# Editing a minibinder against a TonB family protein

The target is a TonB family protein from Oxalobacteraceae.

Target sequence: MFRHSSARKAALGFALACAMAGCAPLSGAQHDAGGVTQKALLDFNSCAKPMYPESDLRERHQGTVALDFKVGQDGKVTASKVQHSSGFAGLDEAARVALEKCSFKPALKDGQPVEAWTVVQYVWTLG

Starting binder: MKIYTFEEIKEILLKKGKDYPLPGVILKRPDGTERIVAAFLDEDGKFLELFDIQNQKFESYKL

This is the structural model for those sequences.
């Protein structure tokens, strides 16, 4: 869900056609990665796969963690945090540590790579 | 792009092994929804991973 990414900004953002004096691309709430025209995109082939932590597997813990990654201009993660916990710290940490090793296509602002936050989710399920 | 059910993806990956991911296929669910996913097995072959490319969401399923 995009609610935590906080993309619900003041109506509209970007279009050059939005020639309003008060039109901030991607909107004021905080923003933020503001002015970004293309979000950083994960390259799944570059990732270390999270391993189910043994104790969480044994106790059959499941859940979805949402992770924020700060992605540099070179596509590498420079910071990470848990945006929304799965309910189990072990699951959260295992996903965070593994996925921060992924490479990304960097975010773009007017066609230029910029450092920006992006969200990745990981669903831990035992089927 | 090829369209598969989850069970077809599982069958393909189990036959081919962990070194042969499906980098982009359409997953069709029983309710008729379709998603573009990458699909692969984990190192031990005990979990099937889906990555929803557009939503940046991994789903791990124990086999």
């Amino acid at each position: 869900m995009f609610r935590h990414s906080s993309a619900r900004k003041a109506a509209l953002g970007f279009a050059l056609a939005c020639a309003m004096a008060g039109c901030a691309p991607l909107s004021g709430a905080q923003h933020d990665a503001g002015g970004v025209t293309q979000k950083a995109l994960l390259d799944f082939n570059s990732c270390a796969k999270p391993m189910y932590p043994e104790s969480d597997l044994r106790e059959r813990h499941q859940g979805t963690v949402a992770l924020d990654f700060k992605v540099g201009q070179d596509g590498k993660v420079t910071a990470s945090k848990v945006q929304h916990s799965s309910g189990f710290a072990g699951l959260d940490e295992a996903a965070r540590v593994a996925l921060e090793k992924c490479s990304f296509k960097p975010a773009l602002k007017d066609g230029q790579p910029v450092e920006a936050w992006t969200v990745v989710q990981y669903v831990w399920t035992l089927g | 792009m090829k369209i598969y059910t989850f069970e077809e993806i599982k069958e393909i990956l189990l036959k081919k092994g962990k070194d042969y991911p499906l980098p982009g296929v359409i997953l069709k669910r029983p309710d008729g929804t379709e998603r573009i996913v990458a699909a692969f097995l984990d190192e031990d072959g005990k979990f099937l991973e889906l990555f929803d490319i557009q939503n940046q969401k991994f789903e791990s399923y124990k086999l």

All structures and binding effects described here are computed, not measured.

## Candidate 1

Problem: What does Phe58Trp + Glu59Asp, in the binder's fourth strand, do to the starting design?

Solution: The pair is predicted to improve binding and gives the new working design. Position 58 keeps its backbone hydrogen bonds to target Gln121 and Val123 and its packing against Leu99 and Tyr122. The larger ring trades target Leu42 and Val120 for Cys47, Lys49 and Pro50, while binder residue 59 still rests on target Val123. Elsewhere, binder Lys62 gains a backbone hydrogen bond to target Gly127, and binder Glu49 loses its hydrogen bond to target Tyr122. Tryptophan's reach may explain the gain, but the edits are not separated.

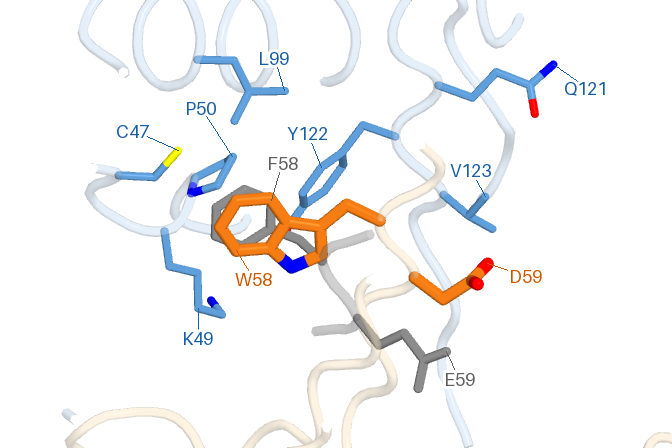
Phe58Trp + Glu59Asp, with old side chains gray, new ones orange and target residues, including Cys47, Lys49 and Tyr122, blue. In every panel, a dashed line is a polar contact in that particular model; the description keeps to bonds found in a majority of the models.

## Candidate 2

Problem: How does the binder fare with Lys18Arg + Ala39Lys, in a loop and the second strand respectively?

Solution: These edits are predicted to impair binding and are dropped. Neither lysine nor arginine at 18 makes steady target contact. Lys39 reaches target Phe44, which alanine does not, so the contacts leave the loss unexplained.

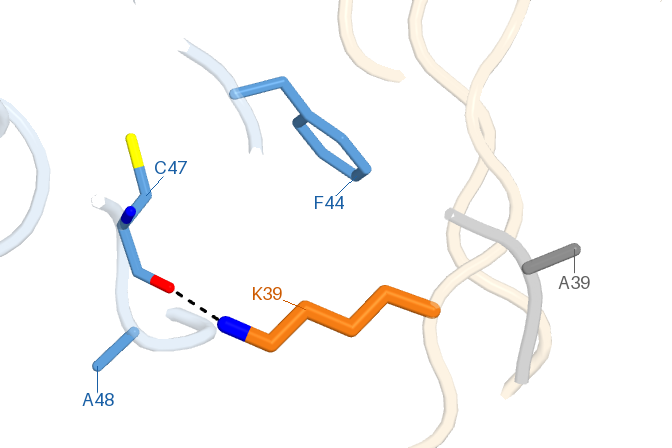
Ala39Lys near target Phe44, Cys47 and Ala48, with the old binder laid onto the new pose.

## Candidate 3

Problem: What follows from Gln56Arg in the binder's fourth strand?

Solution: It is predicted to impair binding greatly, so Gln56 stays. The glutamine hydrogen-bonds to target Thr118 and the backbone of Ala40, Leu42 and Val119, lies against Leu41 and Val120, and pairs backbones with Gln121. With arginine, the binder cannot be placed reliably. A longer, charged side chain may fit poorly where a neutral amide meets the target's backbone.

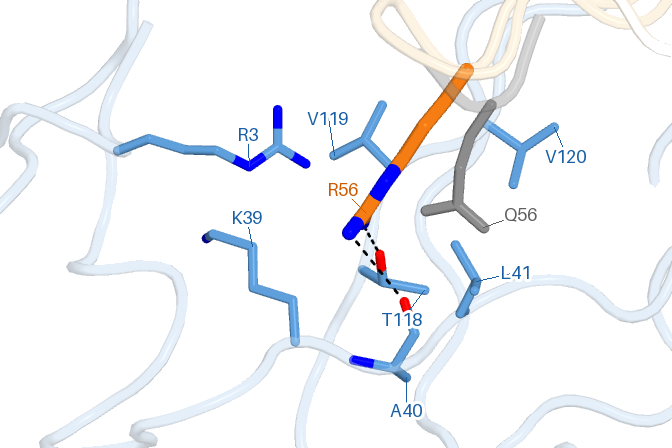
Gln56Arg among target residues including Ala40, Leu41, Thr118 and Val119.

## Candidate 4

Problem: Pro21Leu + Ala38Ser + Asn55Leu alters two binder loops and, at 38, the second strand. What is the result?

Solution: The combination is predicted to improve binding, and all three edits carry forward. Leu21 adds a nonpolar contact with target Phe44 that proline lacks, and Ser38 touches that ring as alanine does. Leu55 only grazes target Gln121. Binder Trp58 picks up target Leu42, while binder Gln56 loses its hydrogen bonds to target Ala40, Thr118 and Val119. Fuller burial of Phe44 is a plausible cause, though no edit is tested alone.

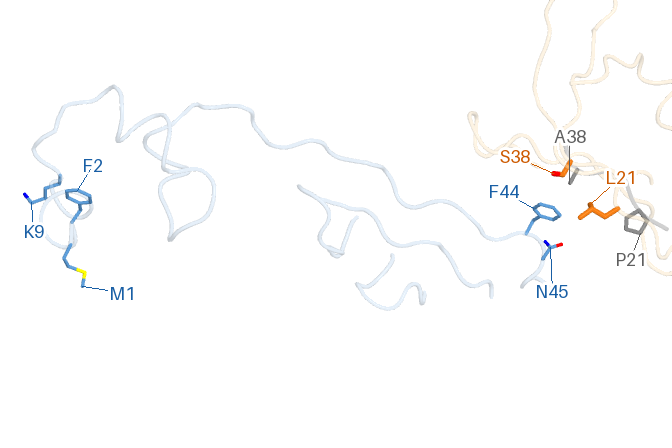
Pro21Leu + Ala38Ser with target residues including Phe44 and Asn45.

## Candidate 5

Problem: What happens with Ser38Pro + Trp58Phe + Asp59Glu, which changes the second strand and restores two starting residues?

Solution: The set is predicted to impair binding severely and is discarded. In the working design, Ser38 touches target Phe44, Trp58 spans a largely nonpolar patch, and Asp59 meets target Val123. The candidate has no dependable pose to compare. Proline lacks a backbone NH and may disturb its strand, but the reversions could also contribute.

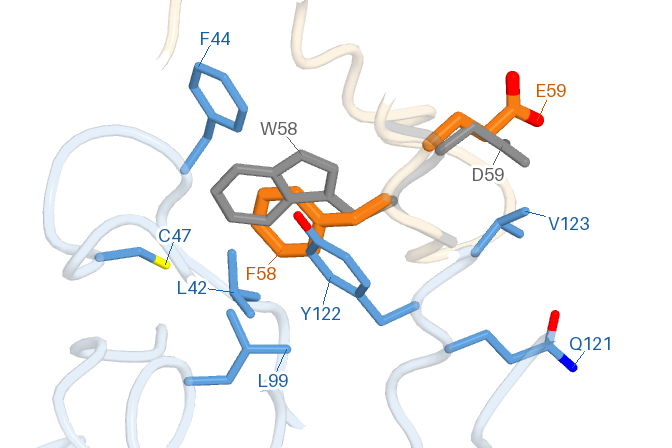
Trp58Phe + Asp59Glu near target residues including Leu42, Phe44, Tyr122 and Val123.

## Candidate 6

Problem: How does Phe51Tyr + Trp58Arg + Ser60Glu, across the binder's third and fourth strands, compare with the working design?

Solution: It is predicted to impair binding greatly and is not kept. The binder docks differently. Residue 51 leaves target Leu42 and Phe44 for Tyr52, Leu57 and Leu126. Residues 58 and 60 lose their backbone pairing with target Gln121, Val123 and Thr125. Binder Glu60 forms a salt bridge with target Arg60, but binder Arg58 sits near that same positive charge. Putting a charge in place of a well-packed ring may drive the shift, although the edits cannot be disentangled.

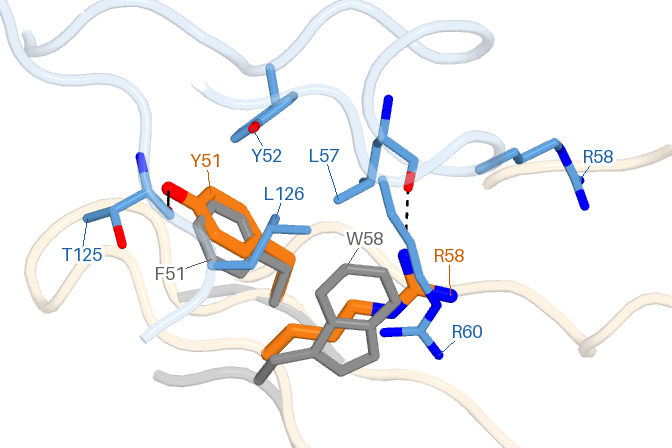
Phe51Tyr + Trp58Arg near target Tyr52, Leu57, Arg60 and Leu126, with the old binder laid onto the new pose.

## Candidate 7

Problem: What comes of Asp42Ser + Phe51Trp, in a binder loop and the third strand?

Solution: Together they are predicted to impair binding, and the working design stands. Asp42 lies against target Lys49, whereas the uncharged serine scarcely reaches it. Trp51 keeps target Leu42 and Phe44 and adds Val120. The cost could come from removing a negative charge beside the lysine or from accommodating a bulkier ring.

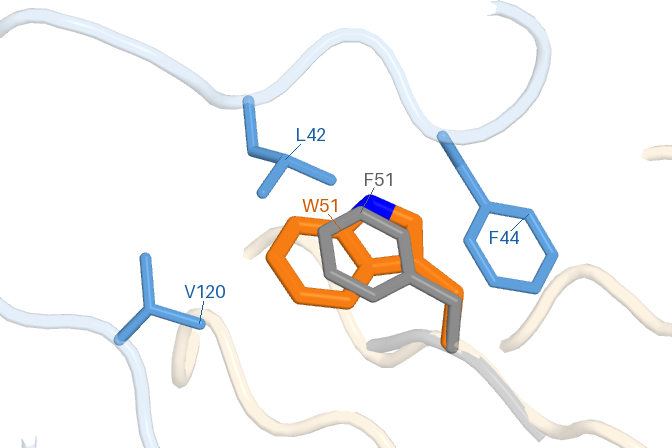
Phe51Trp with target Leu42, Phe44 and Val120.

## Candidate 8

Problem: What is the effect of Lys57Ile + Trp58Arg, neighbors in the binder's fourth strand?

Solution: This pair is predicted to impair binding sharply and is set aside. Lys57 normally lies across target Gln121 and Val123, and Trp58 covers residues including target Leu42, Phe44, Leu99 and Tyr122. No reliable arrangement emerges after the edits. Both candidates with Arg58 fare badly, suggesting that this patch disfavors a charged side chain, though each carries other edits.

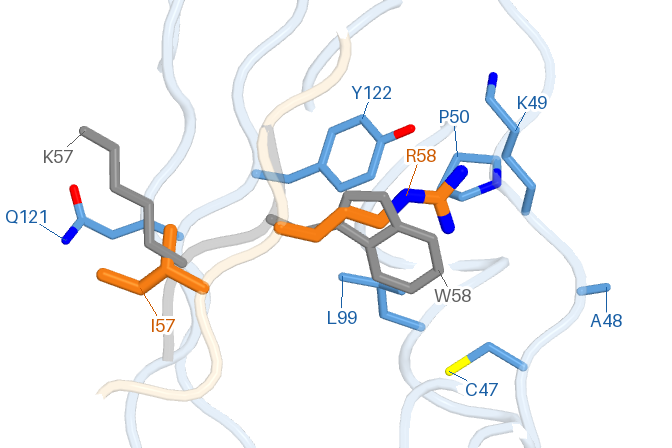
Lys57Ile + Trp58Arg laid onto the earlier design's pose, near target Cys47, Lys49, Leu99, Gln121 and Tyr122.

## Candidate 9

Problem: What does Lys57Gln do on its own in that strand?

Solution: It is predicted to leave binding about the same, and the working design keeps Lys57. Both side chains rest against target Gln121 and Val123, so the positive charge appears dispensable here.

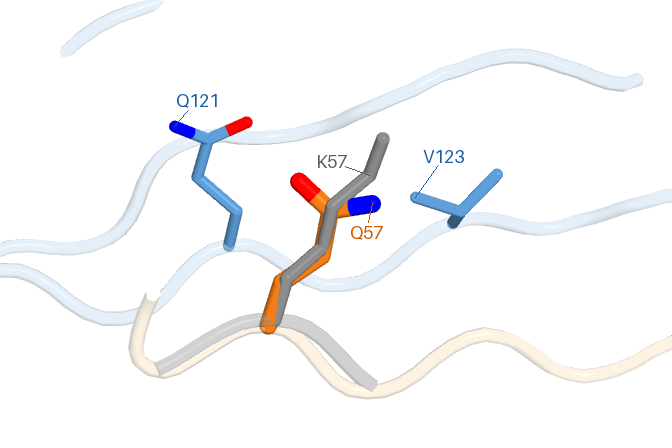
Lys57Gln beside target Gln121 and Val123, with the old binder laid onto the new pose.

## Candidate 10

Problem: How does the binder respond to Ser38Glu + Trp58Phe in its second and fourth strands?

Solution: The edits are predicted to impair binding greatly, and neither is adopted. Glu38 still touches target Phe44. Phe58 keeps the backbone pairing and gains target Val120 but gives up Cys47 and Lys49. That target lysine also leaves binder Asp42, Phe47 and Glu49 for Phe40 and the backbone of Leu41. The smaller ring, a new charge beside Phe44, or both may be responsible.

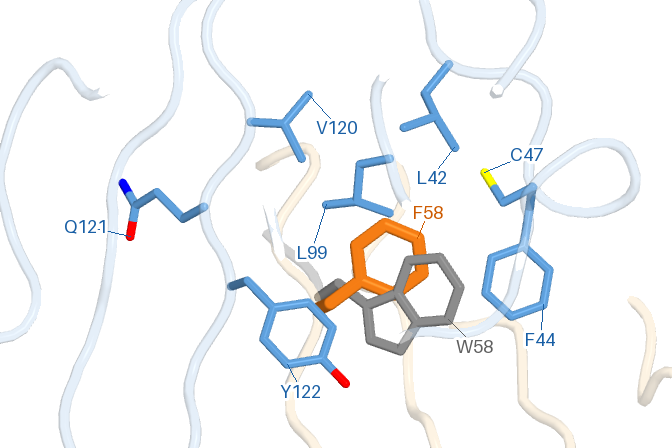
Trp58Phe with target residues including Leu42, Phe44, Leu99, Val120 and Tyr122.

## Candidate 11

Problem: What happens with Glu49Gly in the binder's third strand?

Solution: This edit is predicted to impair binding severely, so Glu49 remains. The glutamate lies alongside target Lys49 and forms a salt bridge with it, while glycine makes no lasting contact. The lysine again exchanges binder Asp42 and Phe47 for Phe40 and Leu41. Losing the charge pair probably matters, and flexible glycine may also loosen the strand.

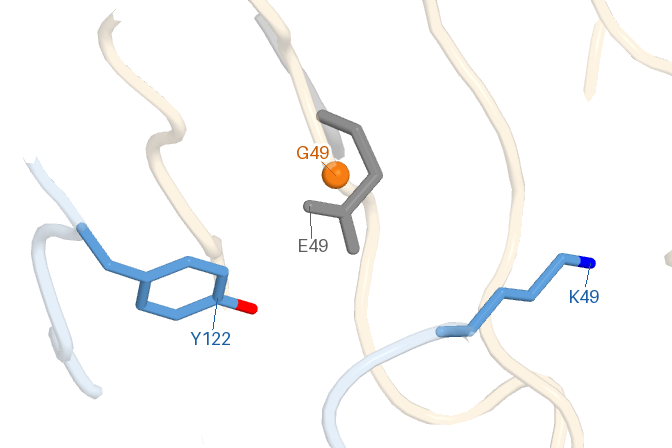
Glu49Gly with target Lys49 and Tyr122.

## Candidate 12

Problem: How does Tyr61Glu, late in the binder's fourth strand, fare?

Solution: It is predicted to impair binding greatly, and Tyr61 is retained. The ring rests on target Thr125, whereas glutamate finds no steady partner. Contacts also shift elsewhere, with binder Phe47 moving from target Lys49 to Leu126. A broad aromatic face probably supports the paired strands better than a flexible, charged side chain.

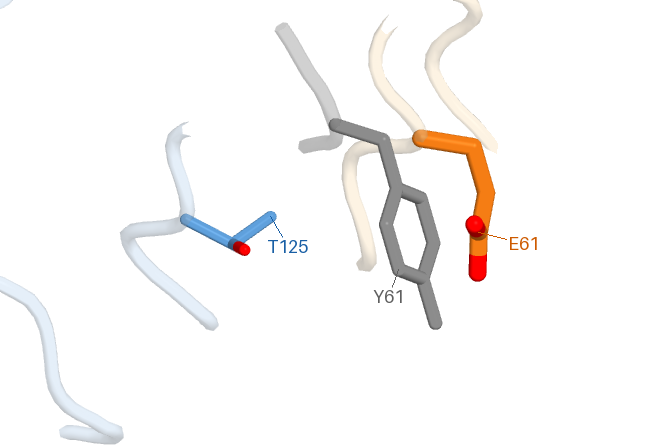
Tyr61Glu beside target Thr125.

## Candidate 13

Problem: What does Gln56Glu, an amide-to-acid edit in the same strand, do?

Solution: Glutamate is predicted to impair binding sharply and is not carried forward. Gln56 touches target Leu41 and hydrogen-bonds to the backbones of Leu42 and Gln121, but the edited binder's placement is uncertain. Glutamate is similar in size, yet its charged side chain cannot donate a hydrogen bond. Taken with Gln56Arg, this suggests a preference for the neutral amide over either charge.

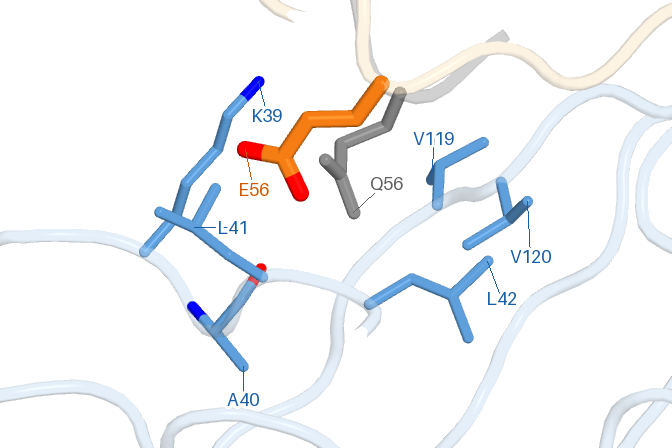
Gln56Glu laid onto the earlier design's pose, near target Ala40, Leu41, Leu42 and Val120.

## Candidate 14

Problem: What results from Gly24Lys in a binder loop?

Solution: Lysine is predicted to improve binding and joins the working design. Neither residue touches the target consistently, so contacts do not explain the gain. A less flexible loop or altered overall charge might contribute.

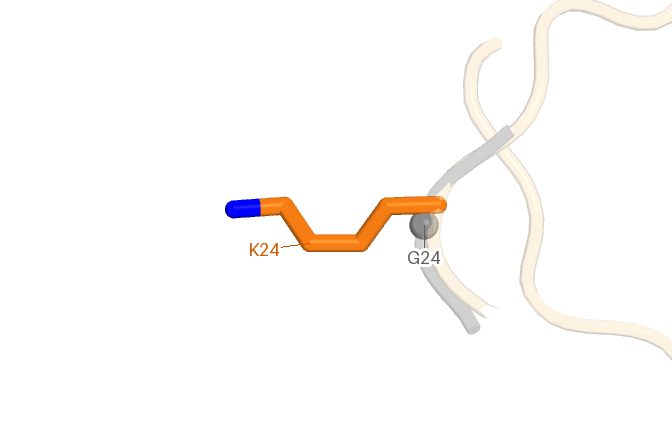
Gly24Lys, with no target residue near enough to draw.

## Candidate 15

Problem: How does Lys2Glu + Leu22Ile, both in binder loops, compare?

Solution: The pair is predicted to improve binding, and both edits are kept. One reverses a charge and the other moves a side-chain branch closer to the backbone. Neither position has steady target contact before or after, leaving the cause unknown.

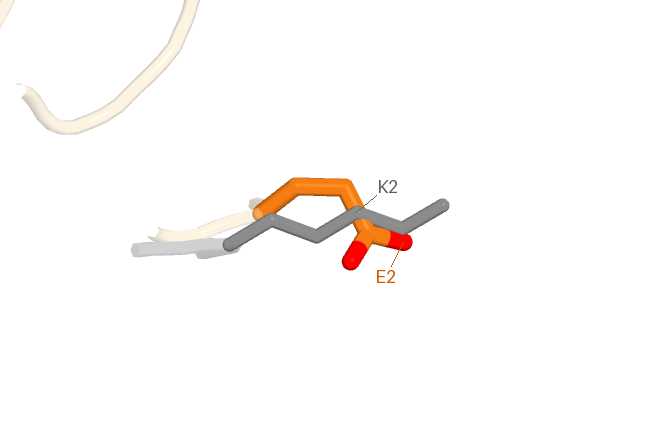
Lys2Glu, with no target residue close enough to show.

## Candidate 16

Problem: What follows from Glu49Trp + Tyr61His in the binder's third and fourth strands?

Solution: These edits are predicted to impair binding greatly and are dropped. Trp49 reaches target Pro50, Tyr122 and Trp124 but forfeits the salt bridge to target Lys49, which also parts from binder Asp42, Phe47 and Trp58. His61 only brushes target Thr125 and Gly127. The new packing apparently cannot offset losing the charge pair, the tyrosine contact, or both.

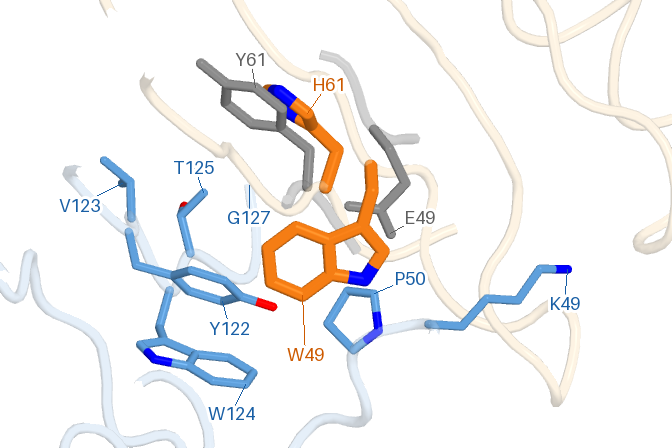
Glu49Trp + Tyr61His with target residues including Lys49, Pro50, Trp124 and Thr125.

## The final design

The best design carries Lys2Glu + Pro21Leu + Leu22Ile + Gly24Lys + Ala38Ser + Asn55Leu + Phe58Trp + Glu59Asp. Together these edits are predicted to improve binding greatly over the start, and the interface is modelled with confidence.

Final binder: MEIYTFEEIKEILLKKGKDYLIPKVILKRPDGTERIVSAFLDEDGKFLELFDIQLQKWDSYKL

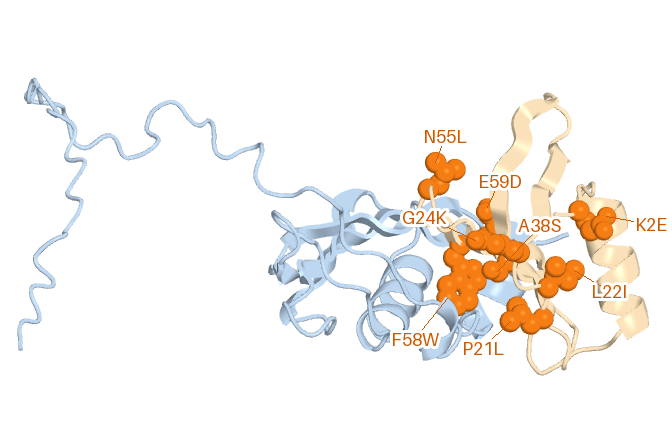
The final complex, with the target pale blue, the binder pale orange and side chains that differ from the start as orange spheres.

## What this target wants from a binder

The predictions favor a binder strand, residues 56 to 62, whose backbone pairs with target Gln121, Val123, Thr125 and Gly127. Along it, they favor a neutral amide at 56, tryptophan at 58 for the patch around target Leu99 and Tyr122, and tyrosine at 61 against target Thr125. Position 57 accepts lysine or glutamine.

Beside that strand, the favored arrangement surrounds target Phe44 with binder Leu21, Phe40, Phe51, Trp58 and a small residue at 38. Target Lys49 is best matched by a salt bridge from binder Glu49, with Asp42 and Phe47 alongside.

The predictions argue against arginine or glutamate at binder position 56, glycine at 49 and glutamate at 61. Combined edits also cast doubt on arginine or phenylalanine at 58, proline or glutamate at 38, and replacing Phe51. Added contacts do not guarantee a predicted gain, and loop edits away from the interface can bring one.